# Fitting a minibinder to a bacterial surface antigen domain

How does a small helical protein hold a surface where greasy side chains lie among charged ones? Covering nonpolar groups is favorable, but stripping water from a charge is costly unless a partner replaces it. That is the problem posed by our target, a bacterial surface antigen domain-containing protein.

Target sequence: MAYRRSPIANSCLVLLLAGCTTLKSPPLYKSMTPEDVTLANQALDSALETQPSGQGSTWLNPQNNHSGSVTPTRTFRRQDGTYCRDYLETLAINGRYQQWRDTACRAADTRWIPVR

Starting minibinder, 67 residues: QKMGPGLYRLLKSGDKARIIEYFKKYLAEEDPEMAESLVKKVEGMSDKEAGEYLLDHFEKEDEEDEQ

Predicted starting complex, target first:
């Protein structure tokens, strides 16, 4: 379904009915450069290792002005004793903004593995 | 398994050891046959090859879920 519809498009378009043609944009994370990925992974590890729930880490890539954040929202332990945290992740790329809720679990070397 | 920014970054990083830990410990809880199959498939690949193969694999799964 197209996200191009304005709040008033319903009055103009009783009709765009059959199939509801759409242009679907790729998720923003597929637009990340390798440096963006490195910065985001560092922010993930920093936030999940050090920040209390509700406090986040941000990153900015000065080469392209892409940015994002990781904010832990809940901490829990798995049955095997592994600590995991839910978090909110944001990305801002080329004037677009998206956010996701995700989970990661702590590895032995203080790095965190996304698990969802 | 749906791809999100976390899994994308893990696979894009090419850190094969962490990718295998994800499969053996976390994916295996939800889909043990897929986890075992993917681990066996990438064991013979370089880190870069493994990341690229797995990105393609999970992108196809996302397309199937959208239909």

Every structure here is predicted, and every binding outcome is computed from those models rather than measured. Each design mutates the parent sequence, the best binder so far, and its mutations carry forward only if it is predicted to bind better.

## The binder's N-terminus and first two helices

Q: Binder Lys2, in the opening loop, only grazes target Arg116. What does K2N do?

A: It is predicted to be tolerated. Asn2 finds no lasting partner, suggesting that the original contact contributes little.

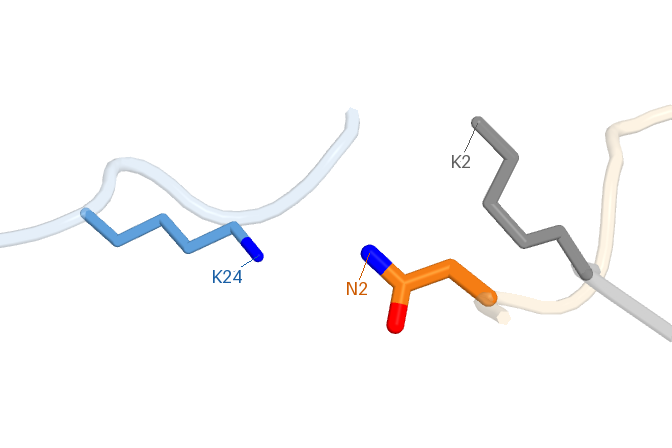
K2N near target Lys24, with the old side chain gray, the new one orange and target residues blue. The close-ups each come from a single predicted structure, whose polar contacts are dashed; the description keeps to bonds found in a majority of the models.

Q: Glu29, on binder helix 2, forms a salt bridge with target Arg78. What follows from E29A?

A: Predicted binding is about the same. Ala29 loses the bridge, while binder Leu10 meets target Pro114. Perhaps the ion pair barely repays its cost in lost hydration.

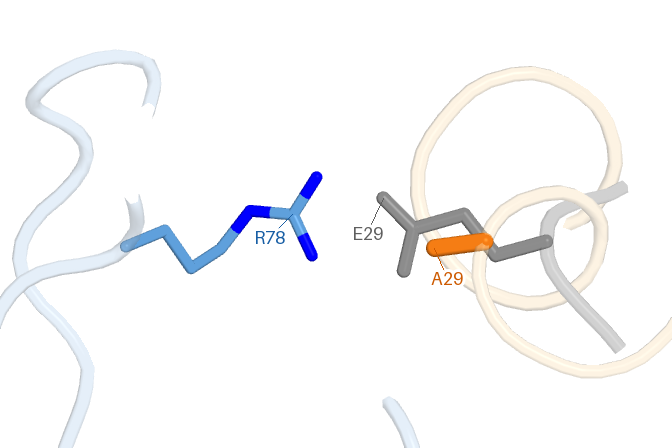
E29A beside target Arg78.

Q: Binder Glu21 rests against target Ile113. How does E21L fare?

A: The prediction hardly moves. Leu21 touches the same isoleucine, so extra hydrophobicity apparently buys nothing here.

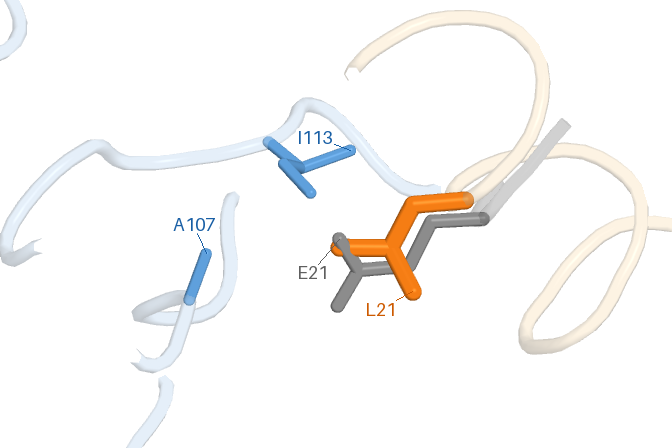
E21L with target Ala107 and Ile113.

Q: Arg9, on binder helix 1, covers target Met32, Val37, Ala40 and Asn41, hydrogen bonding to Asn41 and pairing with Glu89. What about R9T?

A: This is predicted to be tolerated. Thr9 retains target Met32 and Val37 and hydrogen bonds to Asn41 through both side chain and backbone. The salt bridge seems dispensable when these contacts are present.

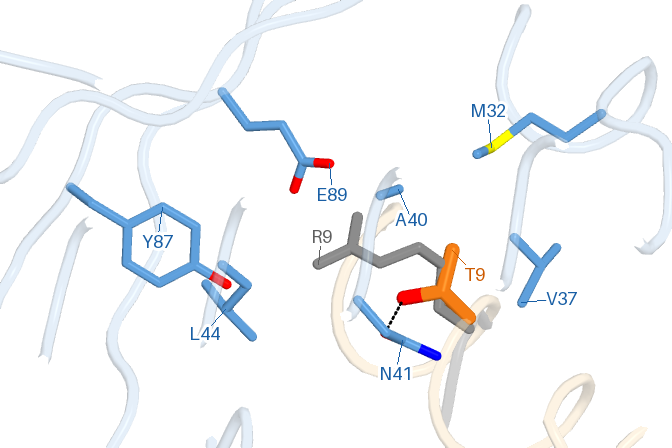
R9T among target Met32, Val37, Asn41 and Glu89.

Q: E29D shortens the binder acid paired with target Arg78. Does length matter?

A: Predicted binding stays level. Asp29 keeps the bridge, and binder Leu10 again reaches target Pro114. Position 29 looks permissive.

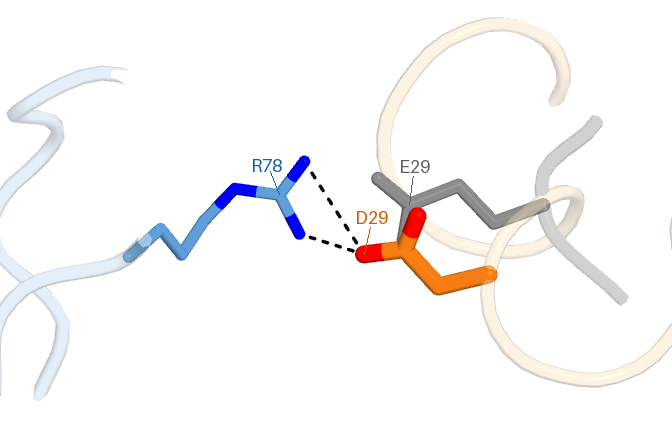
E29D beside target Arg78.

Q: Binder Leu7 brushes target Pro114 and Arg116. What happens with L7D?

A: The design is predicted to bind worse. Asp7 brushes the same residues and binder Lys12 gains target Pro34, so contacts do not explain the loss. Aspartate, a poor helix former, may unsettle helix 1.

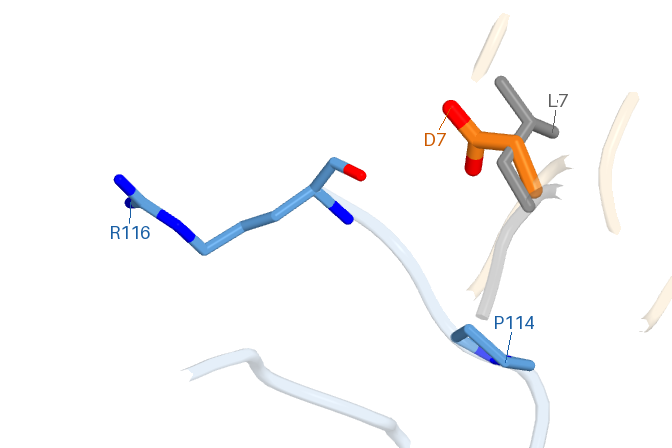
L7D with target Pro114 and Arg116.

Q: Binder Gln1 skims target Arg116, while binder Arg9 bonds to target Asn41 and Glu89. What do Q1F and R9Y do together?

A: They give a predicted loss. Phe1 has no stable contact. Tyr9 keeps the nonpolar contacts and hydrogen bonds to target Glu89, but not to Asn41. That missing bond may matter, though this design cannot separate the mutations.

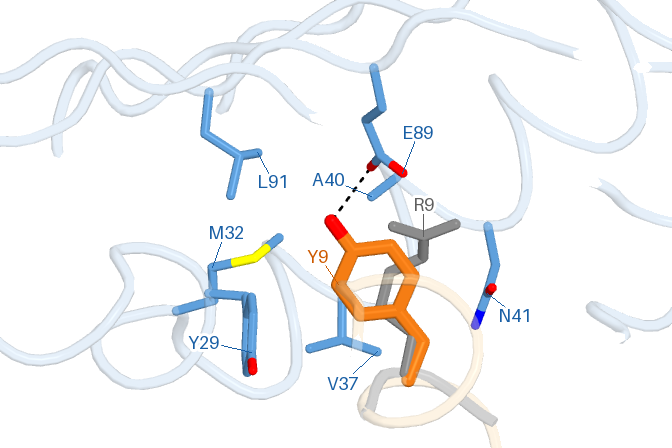
R9Y among target Met32, Val37, Ala40, Asn41 and Glu89.

Q: Ser13, on binder helix 1, lightly touches target Asn41. What comes of S13E?

A: Predicted binding is stronger, and this becomes the parent sequence. Glu13 lies against target Val37, hydrogen bonds to Asn41 and pairs with Arg111, which gives up binder Asp15. Binder Leu10 also meets target Pro114. Glutamate's reach and charge plausibly supply what serine cannot.

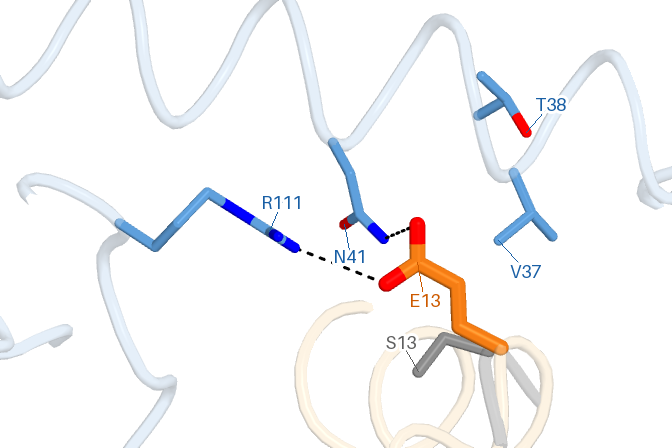
S13E with target Val37, Thr38, Asn41 and Arg111.

## The binder's C-terminal helix and the face of helix 1

Q: Asp65, on binder helix 4, has no persistent target contact. What does D65E change?

A: Little, by prediction. Glu65 keeps the charge and likewise stays off the target.

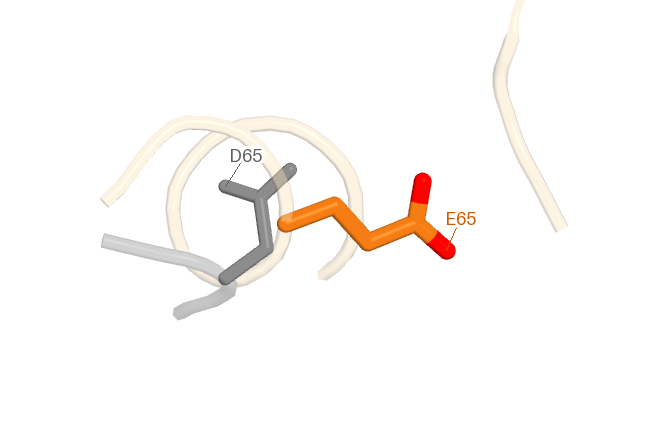
D65E, with the old binder laid onto the new pose and no target residue near enough to draw.

Q: Binder Pro5 nestles against target Tyr29, Glu89 and Trp100, and binder Glu13 engages target Val37, Asn41 and Arg111. How do P5H and E13G fare together?

A: The pair is predicted to be damaging. His5 keeps the aromatic neighbors but loses target Glu89, Gly13 scarcely reaches the target, and target Arg111 returns to binder Asp15. Either mutation could be responsible.

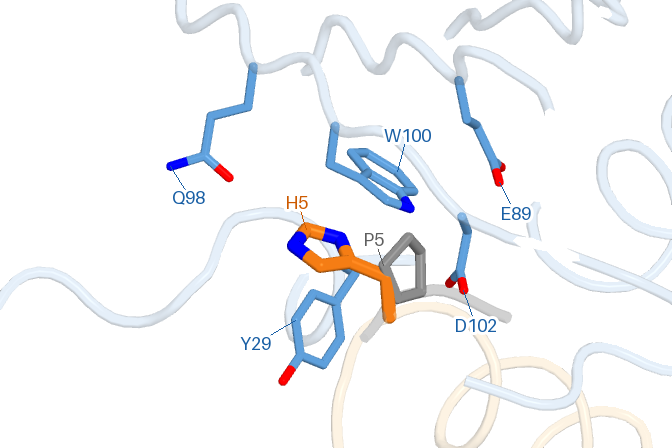
P5H with target Tyr29, Glu89 and Trp100.

Q: Binder Gly6 grazes target Tyr87, Glu89, Asp102 and Pro114, while binder Glu29 pairs with target Arg78. What about G6H with E29Q?

A: Together they are predicted to be tolerated. His6 contacts target Leu44, Ile113 and Pro114 and hydrogen bonds to Tyr87 and the Trp112 backbone. Gln29 hydrogen bonds to target Arg78, while binder Lys25 loses its bridge to target Asp80. Gains and losses may cancel.

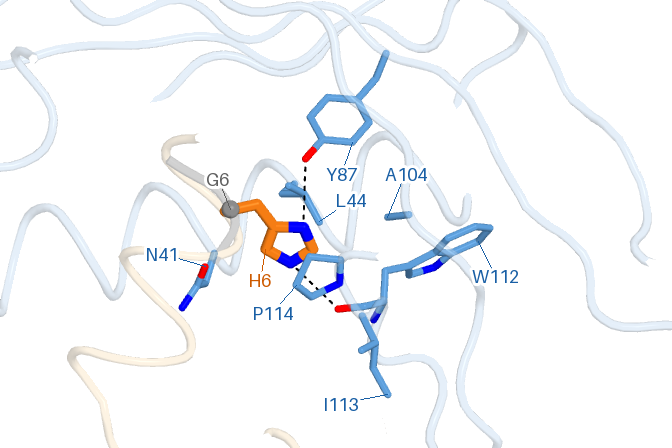
G6H among target Leu44, Tyr87, Trp112, Ile113 and Pro114.

Q: Neither Glu61 nor Asp65 of the binder steadily touches the target. What do E61L and D65E do together?

A: They bring a predicted gain, and both enter the parent sequence. Neither new residue holds the target, so contacts offer no explanation. Since D65E alone is neutral, Leu61 probably matters, alone or with Glu65, perhaps by easing repulsion in this acidic helix.

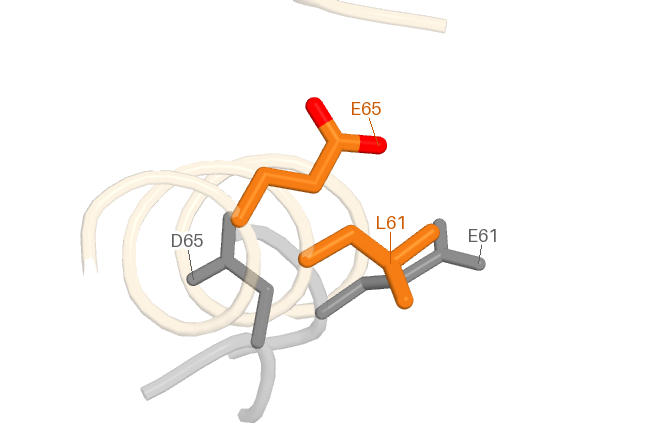
E61L and D65E, with no target residue near enough to draw.

## Helix 2 and the target's strands

Q: Binder Tyr22 lies across target Ile113, Pro114 and Val115. What follows from Y22G?

A: It is predicted to be advantageous and joins the parent sequence. Gly22 hardly touches the target, but binder Leu7, Lys25 and Tyr26 gain packing against target Arg116, Thr82 and Phe76, respectively. Removing the ring may let the binder settle differently, even though its Glu13 loses the bonds to target Asn41 and Arg111.

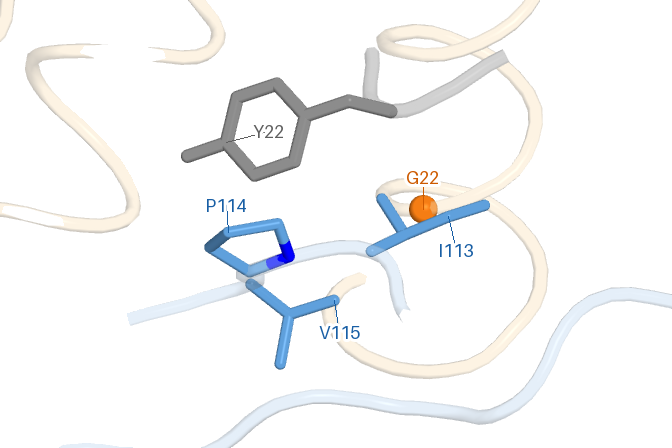
Y22G with target Ile113, Pro114 and Val115.

Q: Binder Gly22 skims target Ile113 and Val115, and binder Lys25 touches and hydrogen bonds to target Thr82. What happens with G22Y and K25R?

A: Predicted binding is far weaker. Tyr22 covers target Pro114 and Val115, while binder Tyr26 loses target Phe76 and Thr103. Arg25 pairs with target Asp80 but approaches the like charge of target Arg78. The restored ring plausibly undoes the previous gain, and repulsion may add to the loss, though K25R is never tested alone.

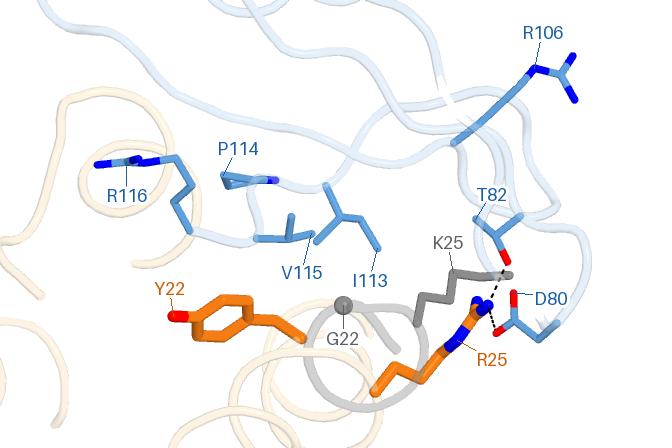
G22Y and K25R with target Asp80, Thr82, Pro114 and Val115.

Q: Binder Glu21 still leans on target Ile113. How does E21H fare?

A: The result is a predicted loss. His21 keeps that contact, but binder Arg18 loses it, and binder Lys25 trades its hydrogen bond to target Thr82 for a bridge to target Asp80. Leucine is tolerated in an earlier parent, so ring shape seems a likelier cause than lost charge.

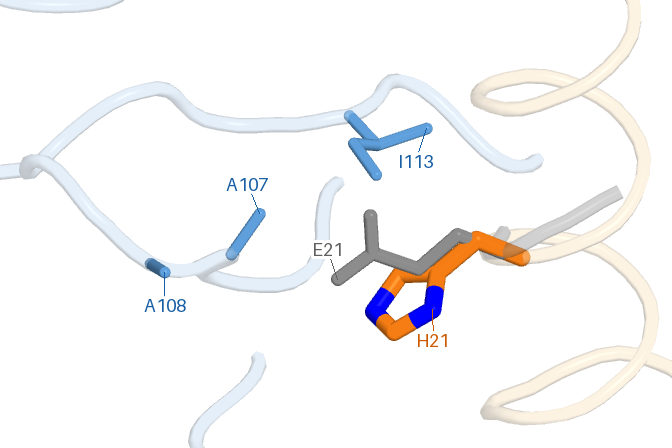
E21H with target Ala107, Ala108 and Ile113.

## The opening loop and helix 1

Q: Binder Gly4 sits lightly against target Tyr29, Trp100 and Asp102. What does G4T do?

A: It is predicted to be damaging. Thr4 touches and hydrogen bonds to target Asp102, but the backbone of binder Met3 loses its hydrogen bond to target Tyr29. A branched side chain may distort a loop suited to glycine.

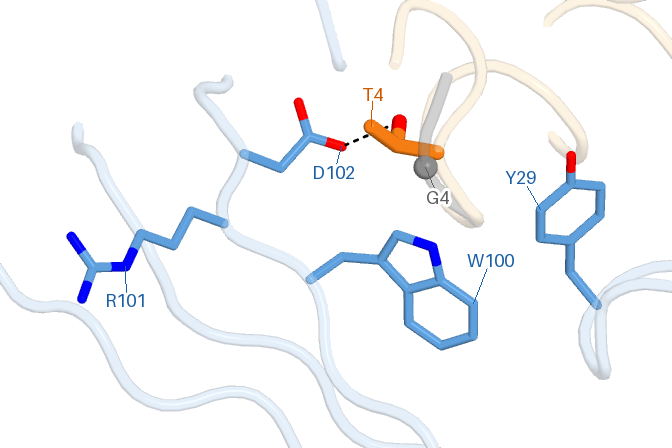
G4T with target Tyr29, Trp100, Arg101 and Asp102.

Q: Binder Arg9 covers target Met32, Val37 and Ala40 and bonds to Asn41 and Glu89. What does R9Y do alone?

A: This design is predicted to bind worse. Tyr9 touches all those residues and hydrogen bonds to target Glu89, but again not to Asn41. Threonine also lacks the salt bridge yet is tolerated, which points to ring bulk or the missing Asn41 bond.

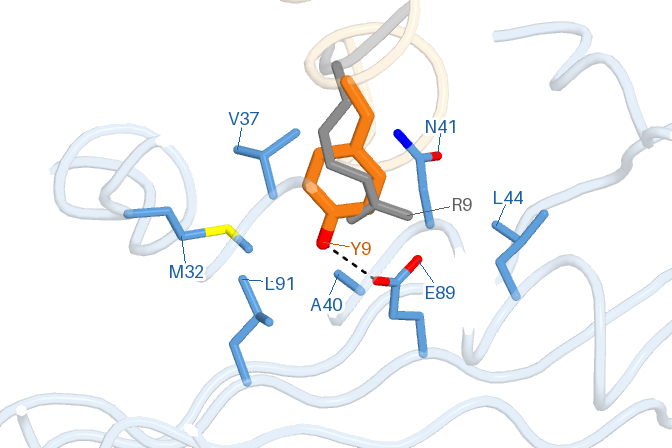
R9Y among target Met32, Val37, Ala40, Asn41 and Glu89.

## The whole interface

The best design carries S13E, Y22G, E61L and D65E. It is predicted to bind far better than the start, with a confidently modelled interface.

Final sequence: QKMGPGLYRLLKEGDKARIIEGFKKYLAEEDPEMAESLVKKVEGMSDKEAGEYLLDHFEKLDEEEEQ

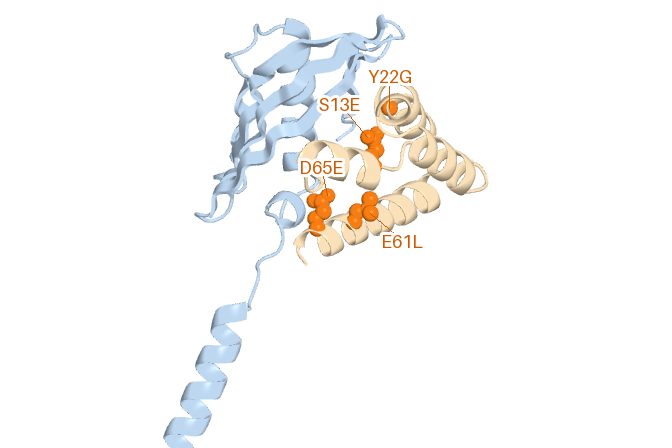
The final complex, with the target pale blue, the binder pale orange and side chains that differ from the start as orange spheres.

In the model, binder Pro5 and Tyr8 rest on target Tyr29, binder Arg9 spans target Met32, Val37 and Ala40, and binder Tyr26 covers the patch around target Phe76 and Val115. Binder Arg18 and Glu21 meet target Ile113.

On the binder, the predictions favor glycine at 4 and 22, leucine at 7, and arginine or threonine at 9 to hydrogen bond with target Asn41. They also favor glutamate at 13, although its polar contacts do not persist, and Leu61 with Glu65 away from the interface. Position 21 accepts glutamate or leucine, and position 29 needs no charge. They argue against threonine at 4, aspartate at 7, tyrosine at 9, histidine at 21, His5 combined with Gly13, and especially Tyr22 combined with Arg25.